Side chains at the interface of a minibinder and a plasmid stabilization protein

The surface that the binder covers is built from a helix, a neighboring loop and adjacent strands, and it mixes hydrophobic side chains with charged ones. It belongs to a plasmid stabilization system protein from Bacteroidota, and the binder is a helical miniprotein of 64 residues. Every structure and every change in binding described here comes from computation, and none has been measured.

The target sequence is: MKIVWTKKARERFGEILEYIELKFGSTARRSFITKTKAFTRLLYEFPEIGTLEIPEKKIRGFQITKQTRVFYRLKNDQIILLTFFDSRQDPQKKPQ

The starting binder is: QEPTLASLFAAARFMGPYPRDEFLTYARKNAKELKERGGSPEEERELAEKLARLMAFLDELINN

The predicted pose of the binder on its target:
């Protein structure tokens, strides 16, 4: 099974990293990257760990940190990271 | 000591609230599916070992 990042997932991840570094510093930025890498290792073994948030689109969510939720889909032996959402962001930016 | 499904469900009570929900949802689904297909004692042991690894992963992820 392969993990694939959409353009939106890469963009949102970068935005969250910039926010975290600006507000909390480079150590916090590195910690978030480490947690995201740990999450991707978790997905390789437990691809169905995320809660079905939008069942009809097969979109799952998982809380990487207290503030950041990742959304992904399982399709054709791929784990497709769709986006990241910070809980302090507008809820309308969640996948639909 | 070797984990069992029962010991892992009991241990989940001591997880923090948000990793506990993900663990329990996953664990209950897999245990139910195993029961429905008539899983052997060996398959049950394998699931318990898998869930123990999951619990350790979730604990590490939250506590980093």
């Amino acid at each position: 099974m392969k993990i694939v990042w959409t353009k939106k997932a890469r963009e949102r991840f970068g935005e969250i990293l910039e926010y975290i570094e600006l507000k909390f510093g480079s150590t916090a930025r590195r910690s978030f990257i480490t947690k995201t890498k740990a999450f991707t290792r978790l997905l390789y073994e437990f691809p169905e760990i995320g809660t079905l948030e939008i069942p009809e689109k097969k979109i799952r969510g998982f809380q990487i940190t207290k503030q950041t939720r990742v959304f992904y889909r399982l399709k054709n032996d791929q784990i497709i990271l769709l986006t990241f959402f910070d809980s302090r962001q507008d809820p309308q930016k969640k996948p639909q | 000591q070797e984990p069992t499904l029962a010991s892992l469900f009991a241990a989940a009570r001591f997880m923090g609230p948000y990793p506990r929900d993900e663990f329990l949802t996953y664990a209950r689904k897999n245990a139910k599916e195993l029961k429905e297909r008539g899983g052997s004692p060996e398959e049950e042991r394998e699931l318990a070992e898998k869930l123990a690894r999951l619990m350790a992963f979730l604990d590490e992820l939250i506590n980093n």

Each round makes one mutation in the template, meaning the best design so far. A mutation is carried forward only if it improves predicted binding.

Round 1 makes L61W in helix 3 of the binder. The starting design has no reliably modelled position on the target, so L61 has no contacts to assign. The L61W variant is predicted to bind about as strongly as the template. It cannot be placed reliably either, so we learn little about this position, and leucine stays.

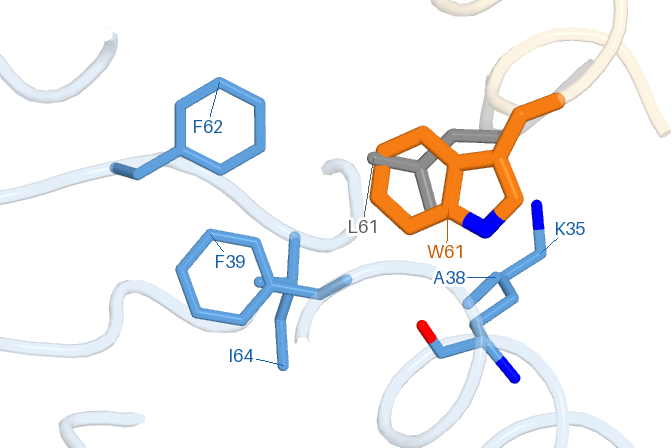
Binder mutation L61W, with the old side chain in gray, the new one in orange, and target residues K35, A38, F39, F62 and I64 in blue. Only one of the repeated predictions is pictured each time, with dashes for its possible hydrogen bonds; the text goes by what most predictions agree on, which may be fewer bonds.

Round 2 makes E22Y in helix 2, where the glutamate likewise has no assignable contacts. For the E22Y variant, predicted affinity relative to the template rises sharply. The binder now takes a well-defined position, with Y22 lying against target I49 and F62 and hydrogen bonding to the backbone of target Q63. Tyrosine probably suits this spot because its ring covers hydrophobic surface, which a carboxylate does poorly, while its hydroxyl reaches a polar backbone group. E22Y enters the template.

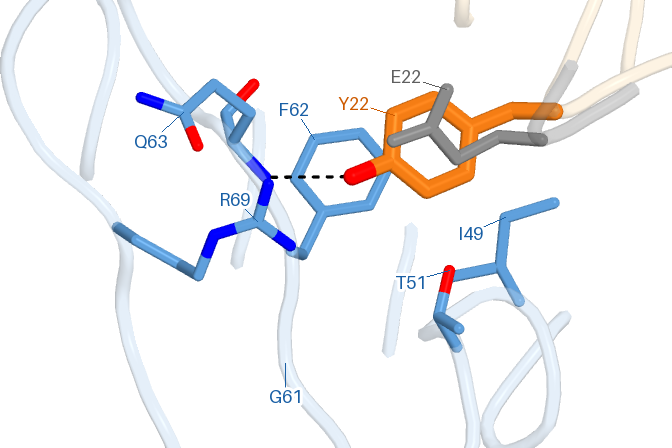
E22Y shown with target I49, F62 and Q63.

Round 3 makes R53G in helix 3. The arginine rests against target E45 and forms a salt bridge with it. On evaluation, this binder is predicted to bind more weakly than the template. Glycine makes no lasting contact, and binder Y18 also loses its hydrogen bond to the backbone of target Q63. The missing charge pair is a likely cause, and glycine may loosen the helix as well. R53 stays.

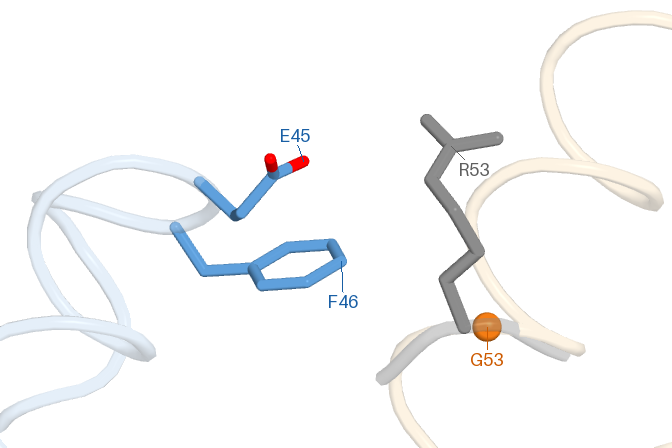
R53G beside target E45 and F46.

Round 4 makes E33K, reversing the charge of a helix 2 residue that has no persistent contact with the target. Put simply, the binder is expected to stick about as tightly as before. K33 finds no steady partner either. Elsewhere, binder K29 comes near the like charge of target R60, and the backbone of binder N64 gains a hydrogen bond to target K35. These effects may cancel or may simply be small. The template is unchanged.

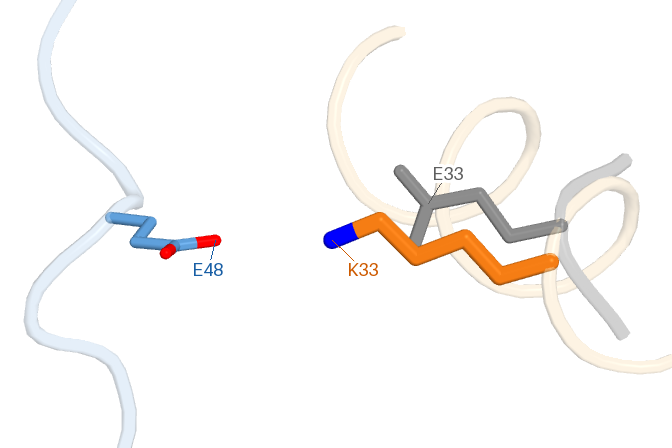
E33K shown with target E48.

Round 5 makes Y18F in helix 2. The tyrosine leans on target Q63 and hydrogen bonds to its backbone. The Y18F variant is expected to bind about as well as the template. Phenylalanine lacks the hydroxyl and keeps no regular contact, which suggests that the Y18 hydrogen bond is worth little. A hydrogen bond at an interface replaces bonds to water, so its net value can be small. Y18 is retained.

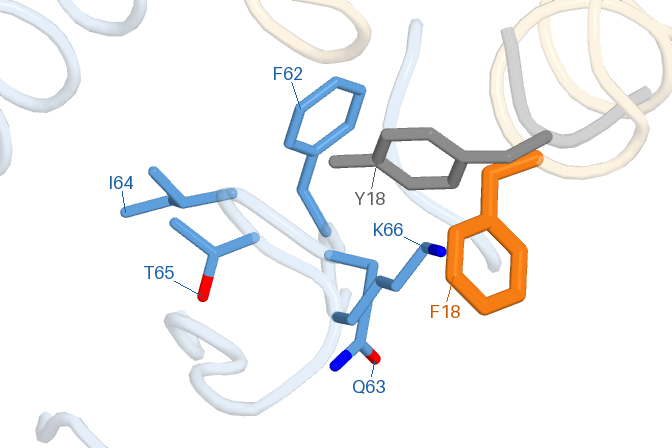
Y18F near the target stretch from F62 to K66.

Round 6 makes L61I. In the current template, L61 touches target K35 and F62, and its backbone hydrogen bonds to that lysine. Against the template, the computed outcome is essentially flat for binding. Isoleucine keeps the backbone bond and contacts target A38, F39 and L42 instead. One set of nonpolar contacts seems to substitute for another, and the template keeps leucine.

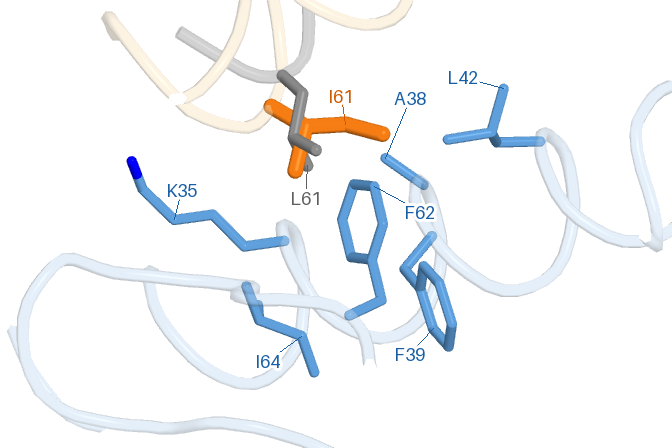
L61I among target K35, A38, F39, L42 and F62.

Round 7 makes K50L in helix 3, where the lysine lies against target F46. The K50L variant is predicted to bind far less strongly, and it is set aside. The model can no longer place the binder with confidence. The contacts do not explain this, since leucine would seem a reasonable neighbor for an aromatic ring. The reach or the charge of lysine may matter here.

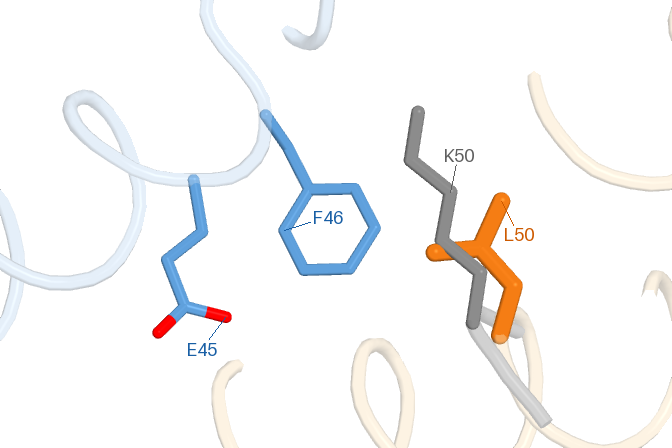
K50L beside target E45 and F46.

Round 8 makes Y22I, replacing the tyrosine that contacts target I49 and F62 and bonds to the Q63 backbone. For this variant, modelled affinity falls steeply relative to the template, and the complex loses its defined arrangement. Isoleucine is hydrophobic, but it is short and has no hydroxyl, so hydrophobicity alone appears insufficient at this position. Y22 stays.

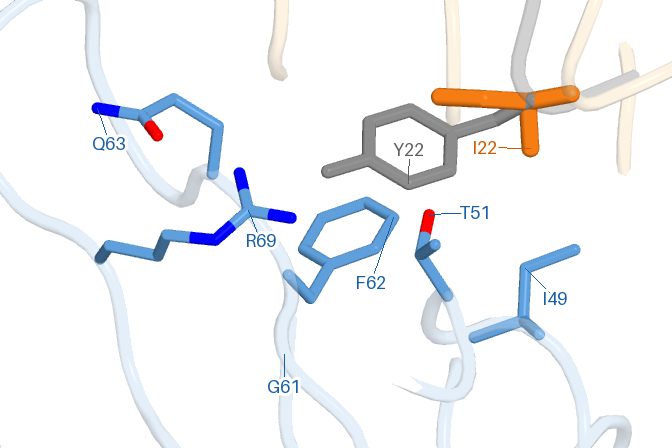
Y22I shown with target I49, F62 and Q63.

Round 9 makes Y22W, offering a larger aromatic side chain to the same target residues, I49, F62 and Q63. Once evaluated, this binder is predicted to bind much more weakly than the template. Again no dependable binding position emerges. Tryptophan is bulkier and holds its hydrogen bond donor in a different place, so the site probably depends on the particular shape and hydroxyl position of tyrosine, which is kept.

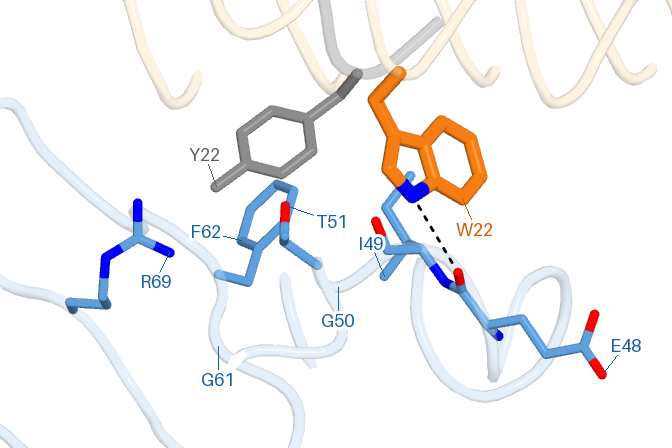
Y22W among target I49, T51, G61, F62 and R69.

Round 10 makes Y26K. This helix 2 tyrosine, one turn from Y22, covers target loop residues F46, E48 and I49. In plain terms, Y26K is predicted to make the binder stick far less tightly, and it is dropped. The placement of the binder becomes uncertain. A flexible, charged lysine is presumably a poor substitute for a broad ring over F46 and I49, even with an acidic residue nearby.

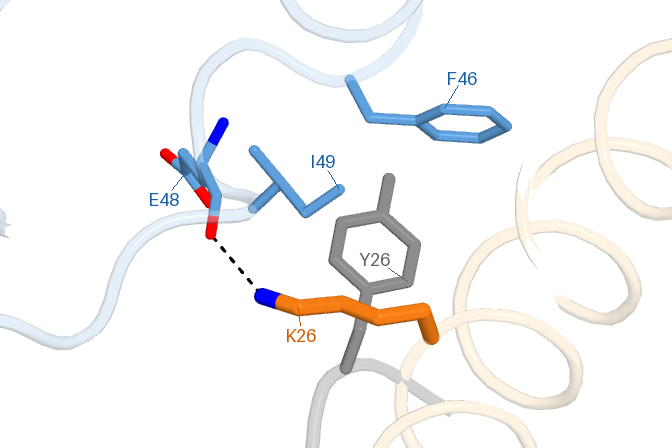
Y26K beside target F46, E48 and I49.

Round 11 makes L54R. From helix 3, the leucine also meets target F46 and I49. The L54R variant is expected to bind far less avidly than the template, and its position on the target is unresolved. The probable difficulty is that arginine brings a long, charged group to a compact hydrophobic contact, where shedding its water is costly. L54 stays.

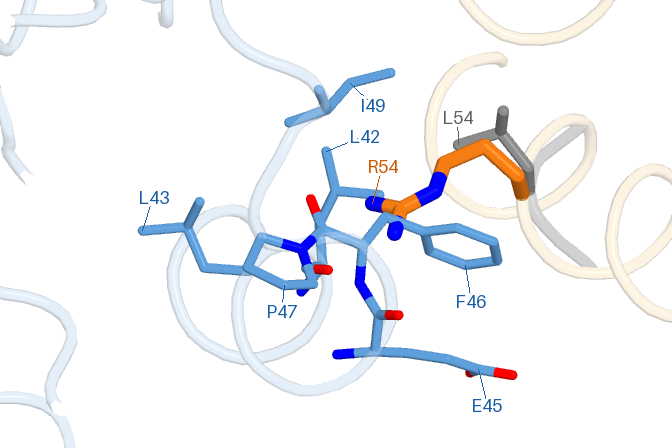
L54R laid onto the template's pose, with target L42, E45, F46 and I49.

Round 12 makes I62Y near the end of helix 3, where the isoleucine only grazes target K35. The computed outcome against the template is positive for binding. Binder Y62 rests on target F62 and hydrogen bonds to the backbone of target Q63. Meanwhile binder F57 gains contact with target E45, and binder Y18 gives up its bond to Q63. The gain plausibly comes from replacing a marginal contact with both aromatic packing and a hydrogen bond, the same combination that Y22 supplies. I62Y joins E22Y in the template.

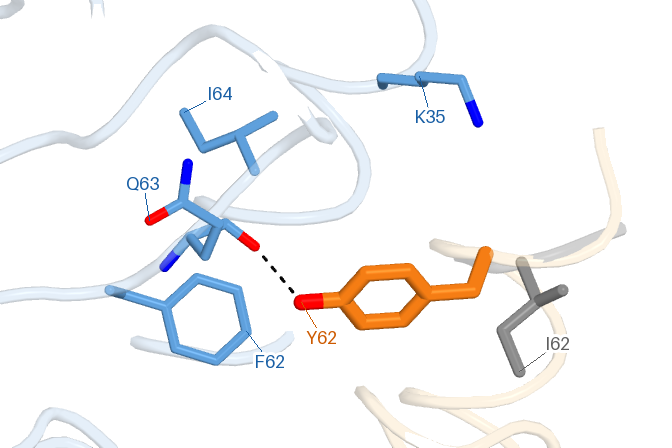
I62Y shown with target K35, F62, Q63 and I64.

Round 13 makes L58E in helix 3. The leucine has only light contact with target L42 and F62. The L58E variant is predicted to bind much less strongly and is not kept. Glutamate brushes target L42 and I49, neither of which can compensate its charge. A residue with little direct contact may still occupy a hydrophobic space where a carboxylate is expensive.

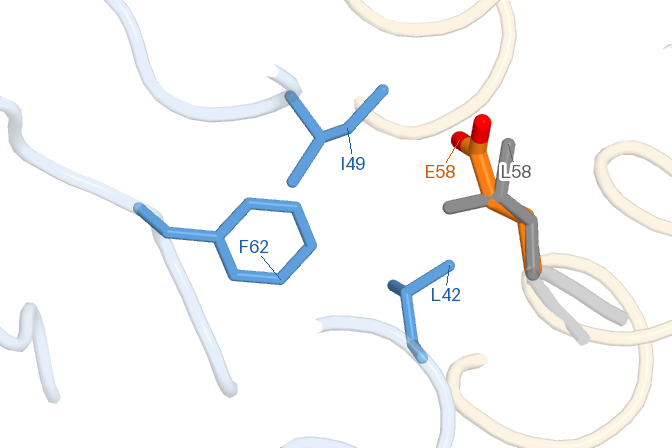
L58E among target L42, I49 and F62.

Round 14 makes L54F, at the leucine that sits against target F46 and I49. For the L54F variant, predicted affinity drops far below that of the template. Phenylalanine keeps both contacts and adds target L42, but binder Y22 loses its contact with I49, and binder R53 no longer lies against E45. The larger ring seems to crowd its neighbors out of place, so a contact gained locally can cost more elsewhere. Leucine remains.

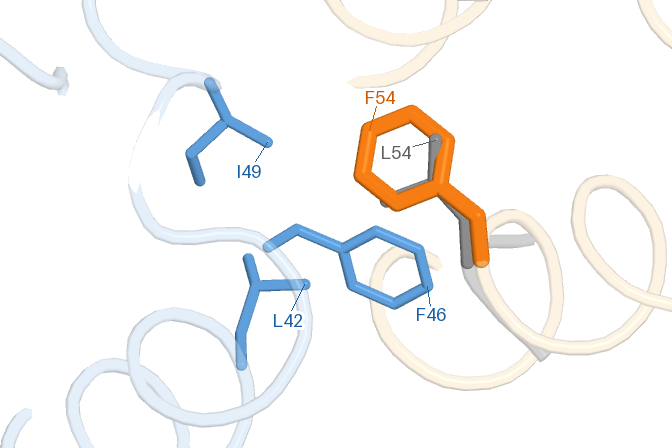
L54F beside target L42, F46 and I49.

Round 15 makes E60D, shortening a helix 3 side chain that forms a salt bridge with target R41. Put simply, the modelled binder sticks about as tightly as before. Aspartate only skims target A38 and R41, and the salt bridge is gone. That pair apparently contributes little, as is common for salt bridges exposed to water. The template keeps E60.

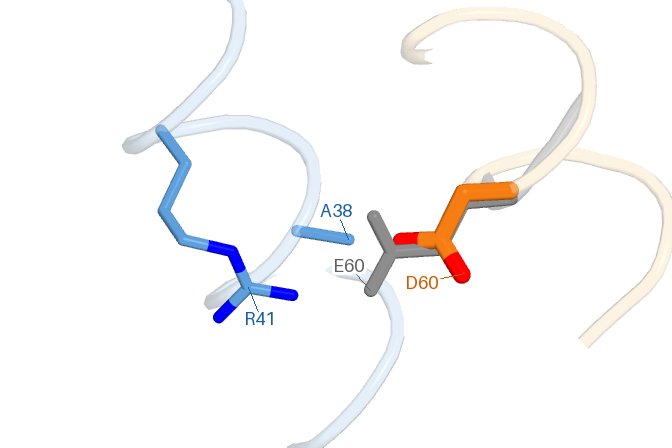
E60D shown with target A38 and R41.

Round 16 makes L58T, at the leucine lightly touching target L42 and F62. When evaluated, this binder is predicted to bind more weakly than the template. Threonine holds no consistent contact with the target. It is shorter, more polar and less favorable in a helix, and together with L58E it suggests that this position needs a nonpolar side chain to fill the space. L58 stays.

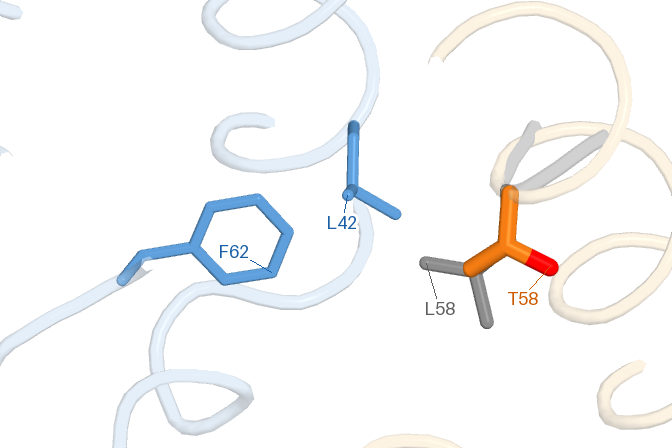
L58T near target L42 and F62.

Round 17 makes F57K in helix 3. The phenylalanine lies across target R41, L42, E45 and F46. The F57K variant is predicted to bind more avidly than the template. Lysine retains the contacts with L42, E45 and F46, leaves R41, and adds a salt bridge to E45. It probably suits this border between nonpolar and acidic surface because its hydrocarbon stem can pack while its amino group pairs with the glutamate. F57K is carried forward.

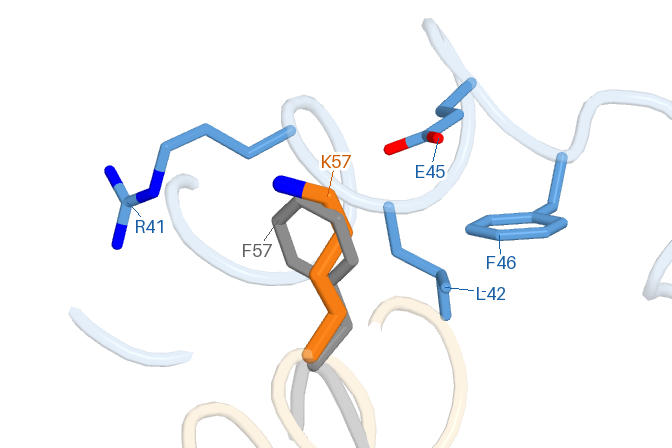
F57K among target R41, L42, E45 and F46.

Round 18 makes R53M. The arginine touches target E45 and, like binder K57, forms a salt bridge with it. Computed against the template, the outcome is negative for binding. Methionine contacts E45 and F46 but cannot pair with a charge, and K57 loses its salt bridge too. Since neither glycine nor a long, helix-friendly neutral residue matches arginine, positive charge is probably what counts here. R53 is kept.

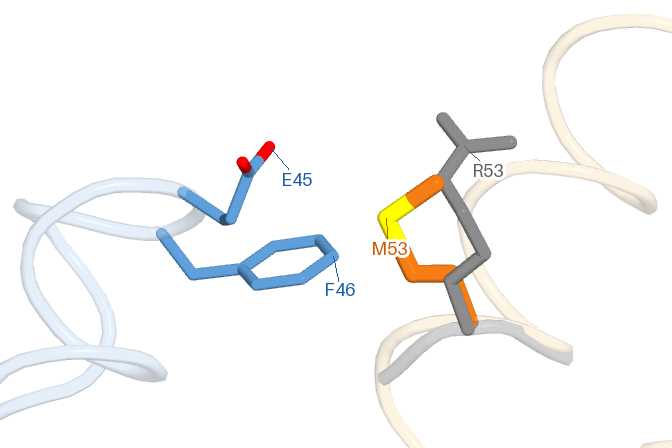
R53M beside target E45 and F46.

Round 19 makes L54W, again replacing the leucine against target F46 and I49. The L54W variant is expected to bind far less strongly, and the template stands. No trustworthy arrangement of the complex is found. Arginine, phenylalanine and tryptophan are all larger than leucine, so limited room is an explanation that fits all three.

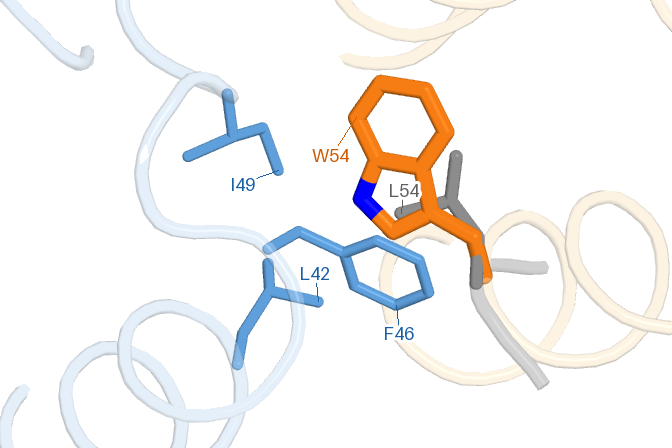
L54W shown with target L42, F46 and I49.

The best design in the series carries E22Y, F57K and I62Y. It is predicted to bind far better than the starting binder, and its interface is modelled with confidence.

Its sequence is: QEPTLASLFAAARFMGPYPRDYFLTYARKNAKELKERGGSPEEERELAEKLARLMAKLDELYNN

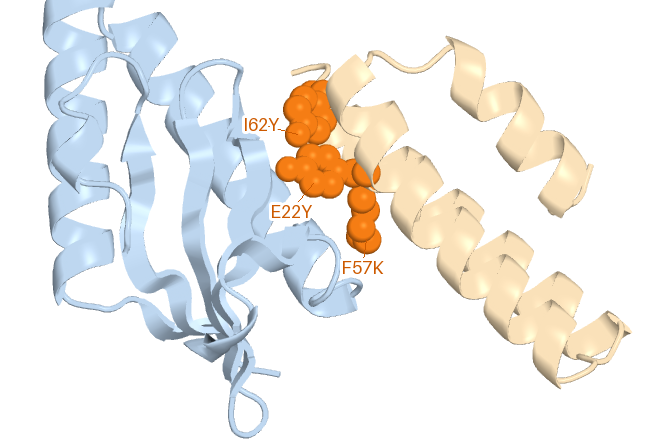
The whole final complex, with the target in pale blue, the binder in pale orange, and the side chains introduced by E22Y, F57K and I62Y as orange spheres.

Taken together, the predictions favor a binder that covers the hydrophobic patch of target L42, F46, I49 and F62 while meeting the polar groups at its edges. They favor tyrosines at binder positions 22 and 62, each touching target F62 and bonding to the Q63 backbone, and another at position 26 over target F46 and I49. They favor leucines at binder positions 54 and 58, lysine at 50 beside target F46, and long positive side chains, R53 and K57, around target E45. Binder positions 18, 33, 60 and 61 appear more forgiving, at least toward the substitutions tried.

The predictions disfavor added bulk at binder position 54, charged or polar replacements at 26, 54 and 58, and removal of the positive residue at 50 or 53. At position 22, they argue against treating another hydrophobic or aromatic side chain as equivalent to tyrosine.